The target was the Holliday junction resolvase RusA, a prophage-encoded endonuclease from Carboxydocella.

Target sequence: MSCGKEVFEFVVPGRPVPAVRMTQRGKFVKERAQQYLAYKEAVAWYAVRAGVRRINGPVAVEIIIHLADKKAGDWDNYGKAITDALNKVAYKDDRQIVDGRVIKRLCDKGEERAEVRIWKVEEVEQCG

Starting nanobody, numbered sequentially along the chain: EVQLVESGGGLVQAGGSLRLSCVASGITVEESSLAWYRQPPGNERDWVATISEHLQLIADSVKGRFTVSRDNAKNTLYLQMNSLEPEDTATYYCWDLDSQIWGQGTLVTVSS

Backbone model:
């Protein structure tokens, strides 16, 4: 934690789940929707356990998605699942995110997870 | 006002079973993210289990022995504890994520 900035960090264990698109009257596969909703609840839970608190003002987020296969979905859908899950947990609304980074990495089977870092974006801070 | 009241604790022999209850008021259990924690004598509170609308999590140390559930009609959260060990001796608390309110706790003592 440099310069007195508070950075929230946490890990969501298990295979990351990408955001599920809801199209035309919410037609969707129930199993995938329930999996996605459960994943968002897990993200919120691990964030709270790690001491994540609501940030007022602009937010930066960095998400590392660890998946065991190369044919996993688009990186931004994985990021969206996590940023949506943190609404009302890390920030009031994910529109507060002004600096977002999502990285996909290949990992060993059984080591799938998401690593999340969140911090407030500030204009200038003098390091002592 | 959110209130959580635990009950069902007591003395039980190792290998036995016990079911804890947490009656909630001021919140709807069905729509809430709720957890069980325990505090062994002289130690910190440790997380045991979580239940929310679409998710249930159990701590590795009690997985396979403990299960969490709820009865929405009674607005009550349960912790079913089986195959109890002396290391499970603790005061058990329920906790609400949104309000961050704790119950008063219920003591479980597991004798060998």
């Amino acid at each position: 934690m440099s310069c007195g900035k508070e950075v929230f960090e946490f890990v969501v264990p298990g295979r990351p789940v990408p955001a599920v698109r809801m199209t035309q009257r919410g037609k969707f596969v129930k199993e995938r929707a329930q999996q996605y909703l459960a994943y968002k609840e897990a993200v919120a839970w691990y964030a709270v356990r790690a001491g994540v608190r609501r940030i007022n003002g602009p937010v930066a987020v960095e998400i590392i998605i660890h998946l065991a296969d190369k044919k996993a979905g688009d990186w931004d859908n994985y990021g969206k699942a996590i940023t949506d899950a943190l609404n009302k947990v890390a920030y009031k609304d994910d529109r507060q995110i002004v600096d977002g980074r999502v990285i996909k990495r290949l990992c060993d089977k059984g080591e799938e997870r998401a690593e999340v870092r969140i911090w407030k974006v500030e204009e200038v801070e003098q390091c002592g | 006002e959110v209130q959580l009241v635990e009950s069902g604790g007591g003395l039980v022999q190792a290998g036995g079973s016990l079911r804890l209850s947490c009656v909630a008021s001021g919140i709807t259990v069905e729509e809430s993210s709720l957890a069980w924690y325990r505090q062994p004598p002289g130690n910190e509170r440790d997380w045991v289990a979580t239940i929310s609308e679409h998710l249930q999590l159990i701590a590795d140390s009690v997985k396979g022995r403990f299960t969490v559930s709820r009865d929405n009609a009674k607005n009550t959260l349960y912790l079913q504890m089986n195959s109890l060990e002396p290391e499970d001796t603790a005061t058990y608390y329920c906790w609400d994520l949104d309000s961050q309110i704790w119950g008063q706790g219920t003591l479980v003592t597991v004798s060998s």

Nothing was measured for binding; all structures and outcomes here came from computational prediction.

## Mutant 1: Leu97→Trp

Leu97→Trp ranked lower than the starting design, which remained the current lead. In the binder's CDR3, Leu97 had rested against Trp45 and Val48 on a target helix. Tryptophan kept those contacts and reached the target's Ala44 as well, so no lost contact explained the result. Its large, rigid ring may have been harder to accommodate.

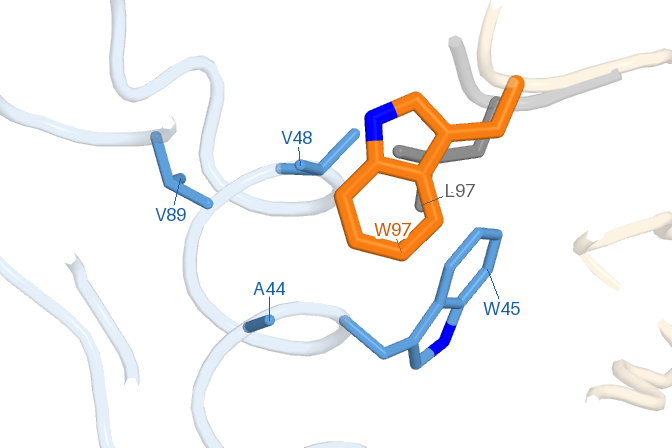
Leu97→Trp is shown with the old side chain in gray, the new one in orange, and target residues Ala44, Trp45, Val48 and Val89 in blue. Here and below, any dashes link polar atoms that lie close in one sampled model; the discussion ignores those that don't recur across predictions.

## Mutant 2: Ala35→Tyr

Ala35→Tyr outperformed the starting design in silico and became the current lead. The small CDR1 alanine had touched only the target's Trp45, whereas tyrosine also reached Val48, probably covering this nonpolar patch more fully.

Other contacts shifted too. The binder's Thr50 gained a hydrogen bond to target Trp45, its Asp98 gained a backbone hydrogen bond to target Arg54, and its Leu97 met target Val89. Meanwhile, binder Trp95 and Leu97 left Trp45, and binder Leu57 left the target's Tyr46.

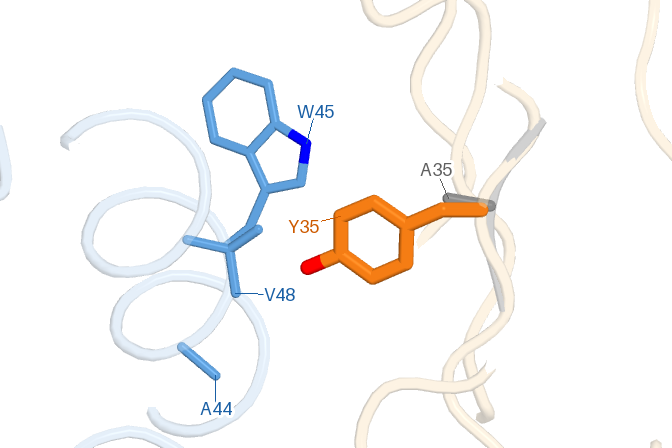
Ala35→Tyr is shown near target Ala44, Trp45 and Val48, with the old binder laid onto the new pose.

## Mutant 3: Ser52→Arg

Ser52→Arg ranked far worse than the current lead. Ser52, in CDR2, had sat against the target's Glu41 and hydrogen-bonded to it. Arginine could in principle pair with glutamate, yet the mutant had no reliably predicted binding mode. The site probably suited a short hydrogen-bond donor and left little room for a long side chain.

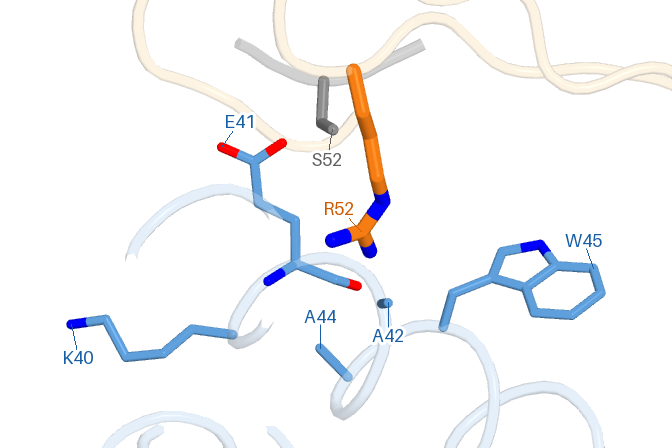
Ser52→Arg is laid onto the earlier design's pose near target Lys40, Glu41 and Trp45.

## Mutant 4: Leu57→Phe + Asp98→Tyr

Leu57→Phe + Asp98→Tyr was computed to be favorable, and both mutations were carried into the new lead. In CDR2, Phe57 lay against the target's Trp45 as leucine had, now offering an aromatic face. In CDR3, Tyr98 kept aspartate's backbone hydrogen bond to target Arg54 and its contact with target Lys88, both in loops.

The binder's Leu97 picked up a contact with target Val48, while its Leu55 lost a backbone hydrogen bond to target Glu41. Better nonpolar packing was a plausible explanation, but neither mutation could be credited alone.

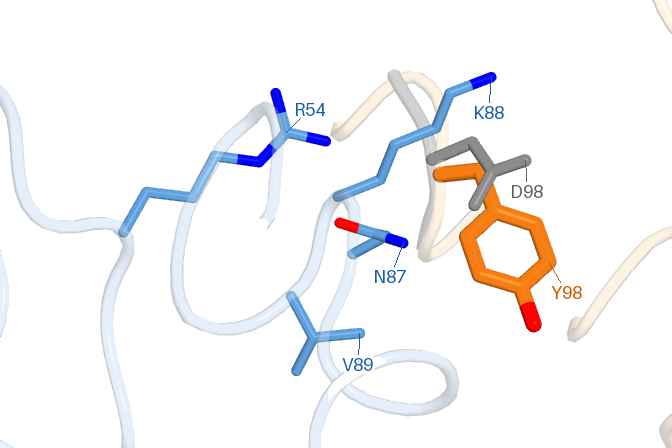
Asp98→Tyr is shown beside target Arg54, Asn87, Lys88 and Val89.

## Mutant 5: Tyr35→Ala + Glu53→Pro

Tyr35→Ala + Glu53→Pro underperformed the current lead in silico. Alanine made no lasting contact where tyrosine had covered the target's Trp45 and Val48, and binder Thr50 lost its hydrogen bond to Trp45. In CDR2, Pro53 touched the target's Glu41 and removed a negative charge that had lain close to it. Any relief of repulsion was apparently outweighed, although proline could have carried its own cost.

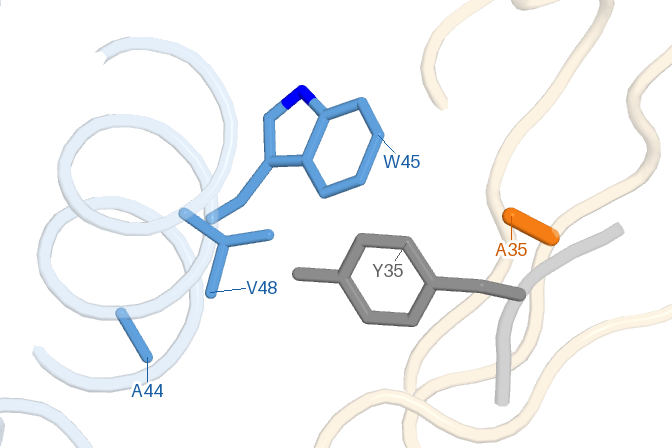
Tyr35→Ala is shown facing target Ala44, Trp45 and Val48.

## Mutant 6: Tyr35→Leu

Tyr35→Leu ranked worse than the current lead. Leucine only grazed the target's Trp45 and Val48. CDR3 made new contacts with target Ala44, but binder Leu97 lost target Val89 and binder Gln100 lost target Arg54. Hydrophobicity alone was apparently insufficient at position 35.

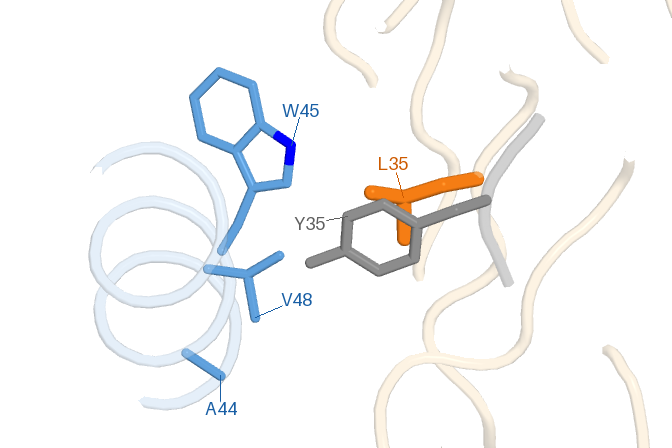
Tyr35→Leu is shown next to target Ala44, Trp45 and Val48.

## Mutant 7: Ser52→Asp + Glu53→Gly

Ser52→Asp + Glu53→Gly was computed to be strongly unfavorable, and the binder could not be placed with confidence. Glycine removed one acid near the target's Glu41, but aspartate put another where serine had hydrogen-bonded to it. Charge repulsion, a more flexible CDR2, or both could have been responsible.

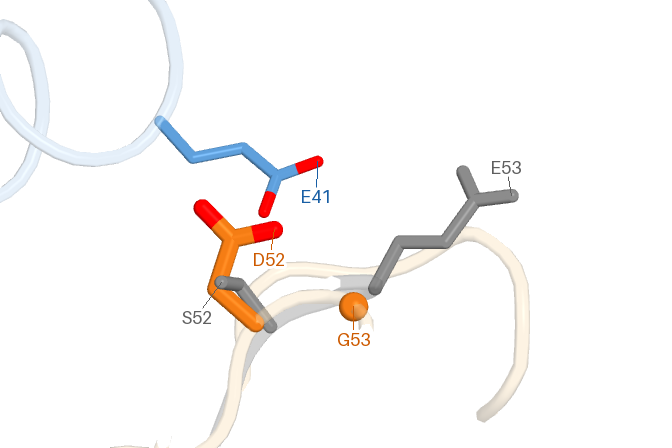
Ser52→Asp + Glu53→Gly is laid onto the earlier design's pose beside target Glu41.

## Mutant 8: Tyr35→Arg

Tyr35→Arg ranked far below the current lead, with no dependable model of the complex. The mutation replaced the ring lying on the target's Trp45 and Val48 with a positive charge. The target's own Arg49 lay nearby and may have repelled it.

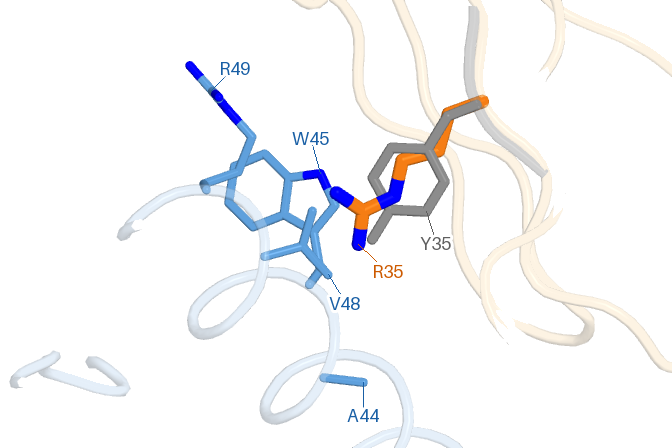
Tyr35→Arg is laid onto the earlier design's pose near target Trp45, Val48 and Arg49.

## Mutant 9: Tyr35→Leu + His54→Tyr

Tyr35→Leu + His54→Tyr underperformed the current lead by a wide margin in silico. Leu35 touched the target's Trp45 but not Val48. In CDR2, Tyr54 kept histidine's packing against target Leu37, Ala38 and Glu41, but lost its hydrogen bonds to Gln34 and Glu41, including the backbone one.

A new hydrogen bond from binder Tyr98 to target Glu41 did not compensate. Because Tyr35→Leu alone had cost less, the comparison suggested that the polar contacts of His54 mattered.

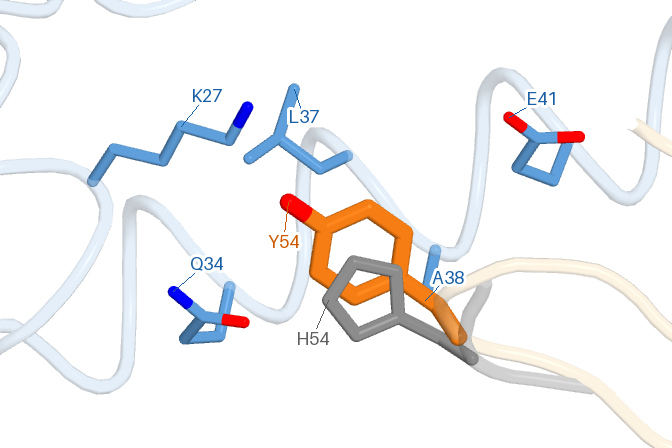
His54→Tyr is shown among target Gln34, Leu37, Ala38 and Glu41.

## Mutant 10: Leu97→Pro + Gln100→Arg

Leu97→Pro + Gln100→Arg ranked much lower than the current lead, and its placement on the target was uncertain. Leu97 had contacted the target's Val48 and Val89, while Gln100, also in CDR3, had rested on target Arg54. Proline may have distorted the loop, and arginine may have been repelled by Arg54; the two effects could not be separated.

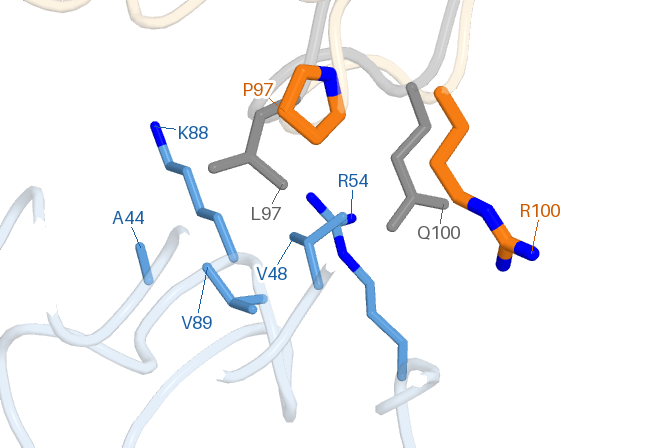
Leu97→Pro + Gln100→Arg is laid onto the earlier design's pose near target Val48, Arg54 and Val89.

## Mutant 11: Thr50→Ile + Ser52→Arg

Thr50→Ile + Ser52→Arg ranked far worse than the current lead and yielded no trustworthy pose. Isoleucine lacked the hydroxyl with which Thr50, in CDR2, could hydrogen-bond to the target's Trp45, and arginine again replaced the serine facing target Glu41. Since Ser52→Arg alone had been similarly damaging in an earlier lead, this mutant revealed little about position 50.

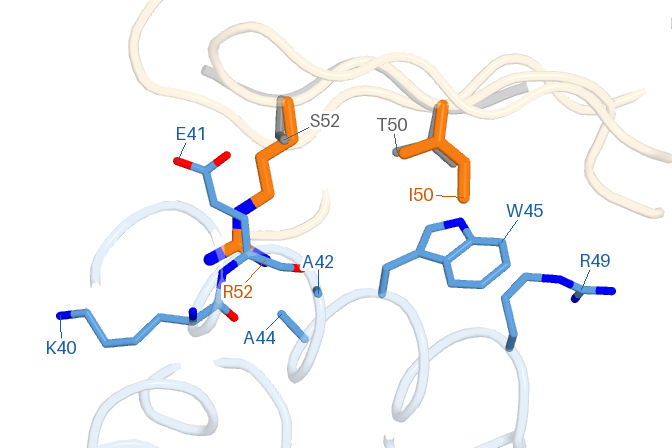
Thr50→Ile + Ser52→Arg is laid onto the earlier design's pose near target Glu41, Trp45 and Arg49.

## Mutant 12: Leu97→Ile

Leu97→Ile ranked about level with the current lead and was not adopted. Isoleucine preserved the contacts with the target's Val48 and Val89 and added Ala44. This nonpolar patch seemed to accept either medium-sized aliphatic residue, and, as with tryptophan, reaching Ala44 brought no net gain.

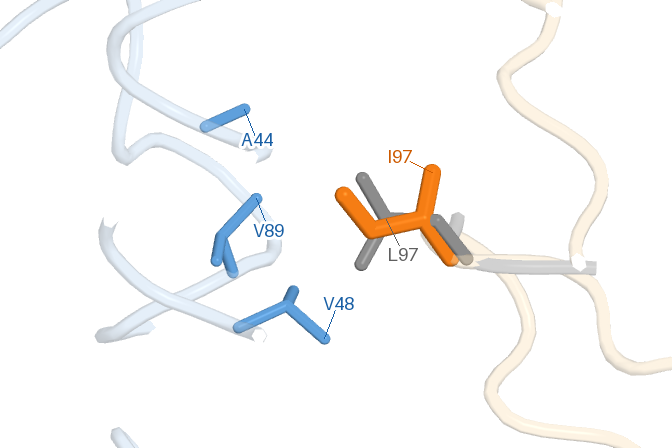
Leu97→Ile is shown against target Ala44, Val48 and Val89.

## Mutant 13: Ser52→Phe + Glu53→Gln

Ser52→Phe + Glu53→Gln was computed to be highly unfavorable, leaving the binding mode unresolved. Glutamine neutralized the binder's charge near target Glu41 with little change in size. Phenylalanine, however, both removed serine's hydroxyl and added a bulky ring, which made it the likelier cause.

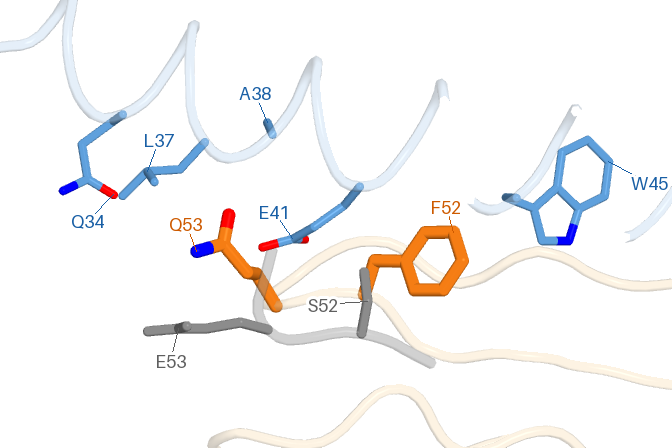
Ser52→Phe + Glu53→Gln is laid onto the earlier design's pose near target Ala38, Glu41 and Trp45.

## Mutant 14: Tyr98→Leu

Tyr98→Leu left the ranking essentially unchanged, so the current lead kept its tyrosine. Leucine retained the backbone hydrogen bond to the target's Arg54 and the packing against Lys88, although binder Leu97 lost touch with target Val48. A bond made through the main chain needs no particular side chain, which may explain the tolerance.

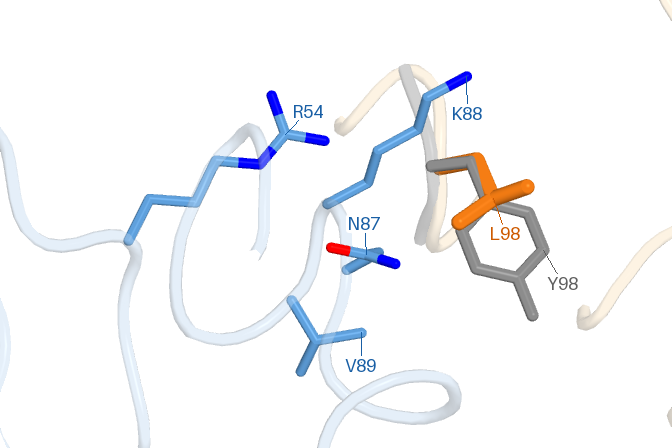
Tyr98→Leu is shown beside target Arg54, Asn87, Lys88 and Val89.

## Mutant 15: Ser52→Pro + Glu53→Gln

Ser52→Pro + Glu53→Gln ranked lower than the current lead. Proline still touched the target's Glu41 but lost serine's hydrogen bond. Binder Gln53 and Leu55 formed backbone hydrogen bonds to Glu41, while binder Thr50 lost its bond to target Trp45.

With the same Gln53 alongside, compact proline cost less than phenylalanine had. That supported the inference that position 52 needed a small residue, preferably one able to donate a hydrogen bond.

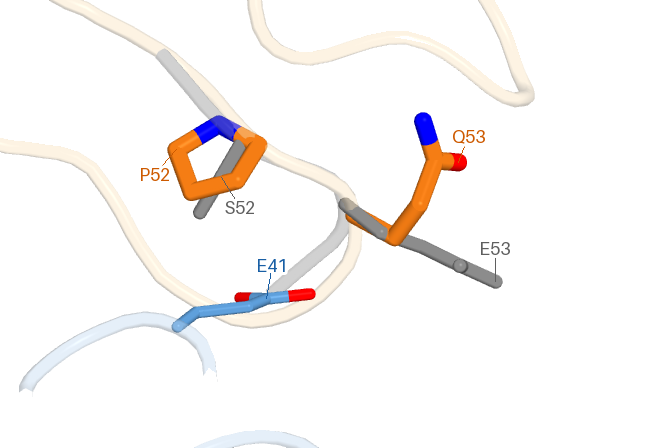
Ser52→Pro + Glu53→Gln is shown next to target Glu41.

## Mutant 16: Thr50→Gly + Phe57→Thr

Thr50→Gly + Phe57→Thr severely underperformed the current lead in silico, and no convincing complex emerged. Both original residues had lain against the target's Trp45, with Thr50 also hydrogen-bonding to it. Shrinking them together probably left much of that indole ring uncovered, though their separate contributions were unknown.

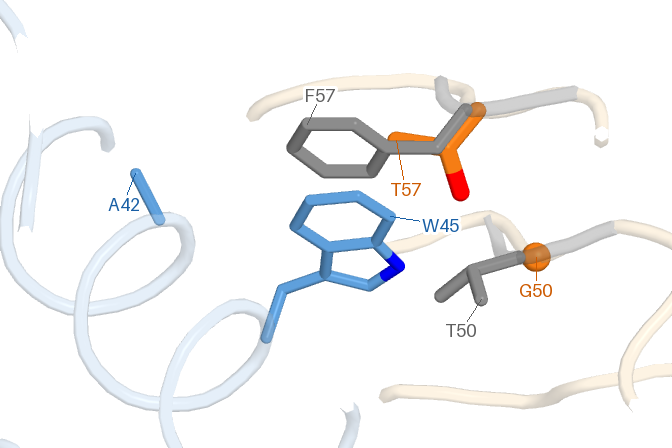
Thr50→Gly + Phe57→Thr is laid onto the earlier design's pose near target Ala42 and Trp45.

## Mutant 17: Tyr35→Phe + Phe57→Ile

Tyr35→Phe + Phe57→Ile ranked far lower than the current lead, with no reliable placement of the binder. Both positions had contacted the target's Trp45. One mutation removed a hydroxyl, and the other exchanged a flat ring for a β-branched side chain. Tyr35 had shown no hydrogen bond to the target, and leucine had served at position 57 earlier, so the contacts did not explain a drop this large.

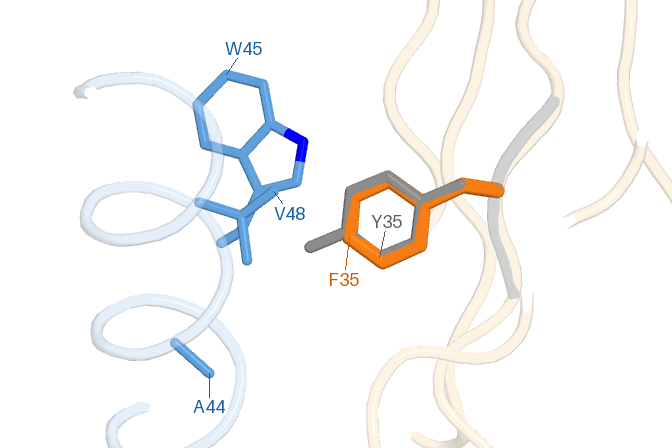
Tyr35→Phe is laid onto the earlier design's pose near target Ala44, Trp45 and Val48.

## Mutant 18: Tyr35→Glu

Tyr35→Glu ranked about the same as the current lead and did not replace it. Glutamate gave up the packing on the target's Trp45 and Val48 but formed a salt bridge with Arg49, and the binder's framework residue Tyr37 gained a hydrogen bond to that arginine. These polar contacts apparently offset the lost packing, consistent with the poor result for the opposite charge at position 35.

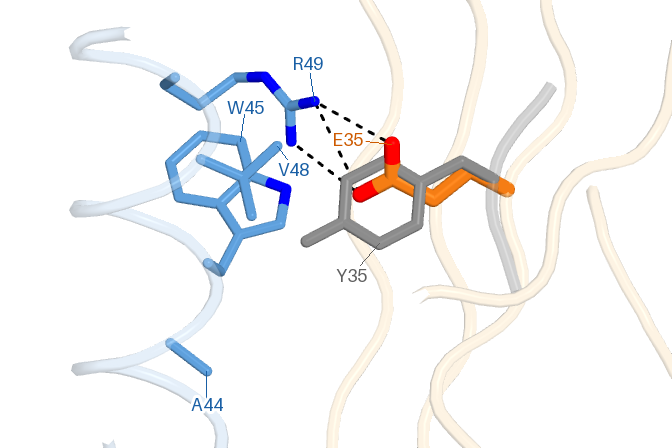
Tyr35→Glu is shown with target Ala44, Trp45, Val48 and Arg49.

## The resulting design

The best design overall was mutant 4, which carried Ala35→Tyr + Leu57→Phe + Asp98→Tyr. It ranked far higher than the starting nanobody, and its interface was predicted with confidence.

Final sequence: EVQLVESGGGLVQAGGSLRLSCVASGITVEESSLYWYRQPPGNERDWVATISEHLQFIADSVKGRFTVSRDNAKNTLYLQMNSLEPEDTATYYCWDLYSQIWGQGTLVTVSS

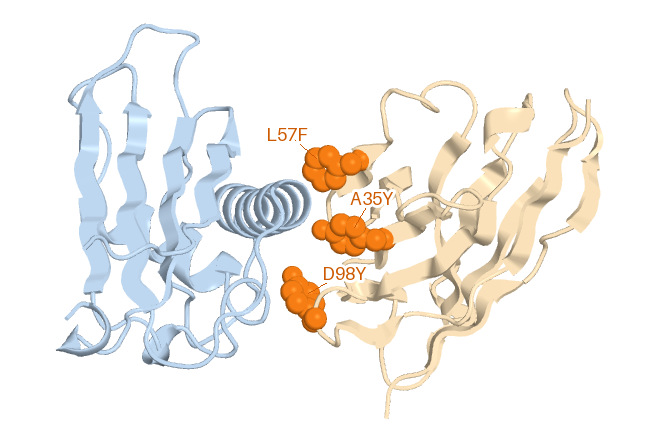
The whole final complex is shown with the target in pale blue, the binder in pale orange, and the side chains that differ from the start as orange spheres.

## What the predictions favored

The predictions favored a binder that enclosed the target's Trp45 and covered the neighboring Val48. Binder Tyr35, Thr50, Phe57 and framework Trp47 surrounded the indole, while Trp95 joined Tyr35 on Val48. Position 35 did best with either tyrosine for packing or glutamate for pairing with target Arg49, whereas alanine, leucine and especially arginine fared worse.

Around the target's Glu41, the predictions favored a small hydrogen-bond donor at binder position 52 and histidine at 54, which also bonded to target Gln34. Binder Glu53 remained near Glu41 despite their like charges. No mutant replacing it ranked higher, but it was never changed alone.

In CDR3, position 97 suited leucine or isoleucine against target Val48 and Val89, and tryptophan was disfavored. Position 98 accepted tyrosine or leucine while its backbone bonded to target Arg54.

The changes to avoid, according to the predictions, were bulk or charge at binder position 52, a positive charge at 35, loss of the hydrogen bonds at 54, proline at 97 combined with arginine at 100, and paired mutations that thinned or reshaped the packing around the target's Trp45.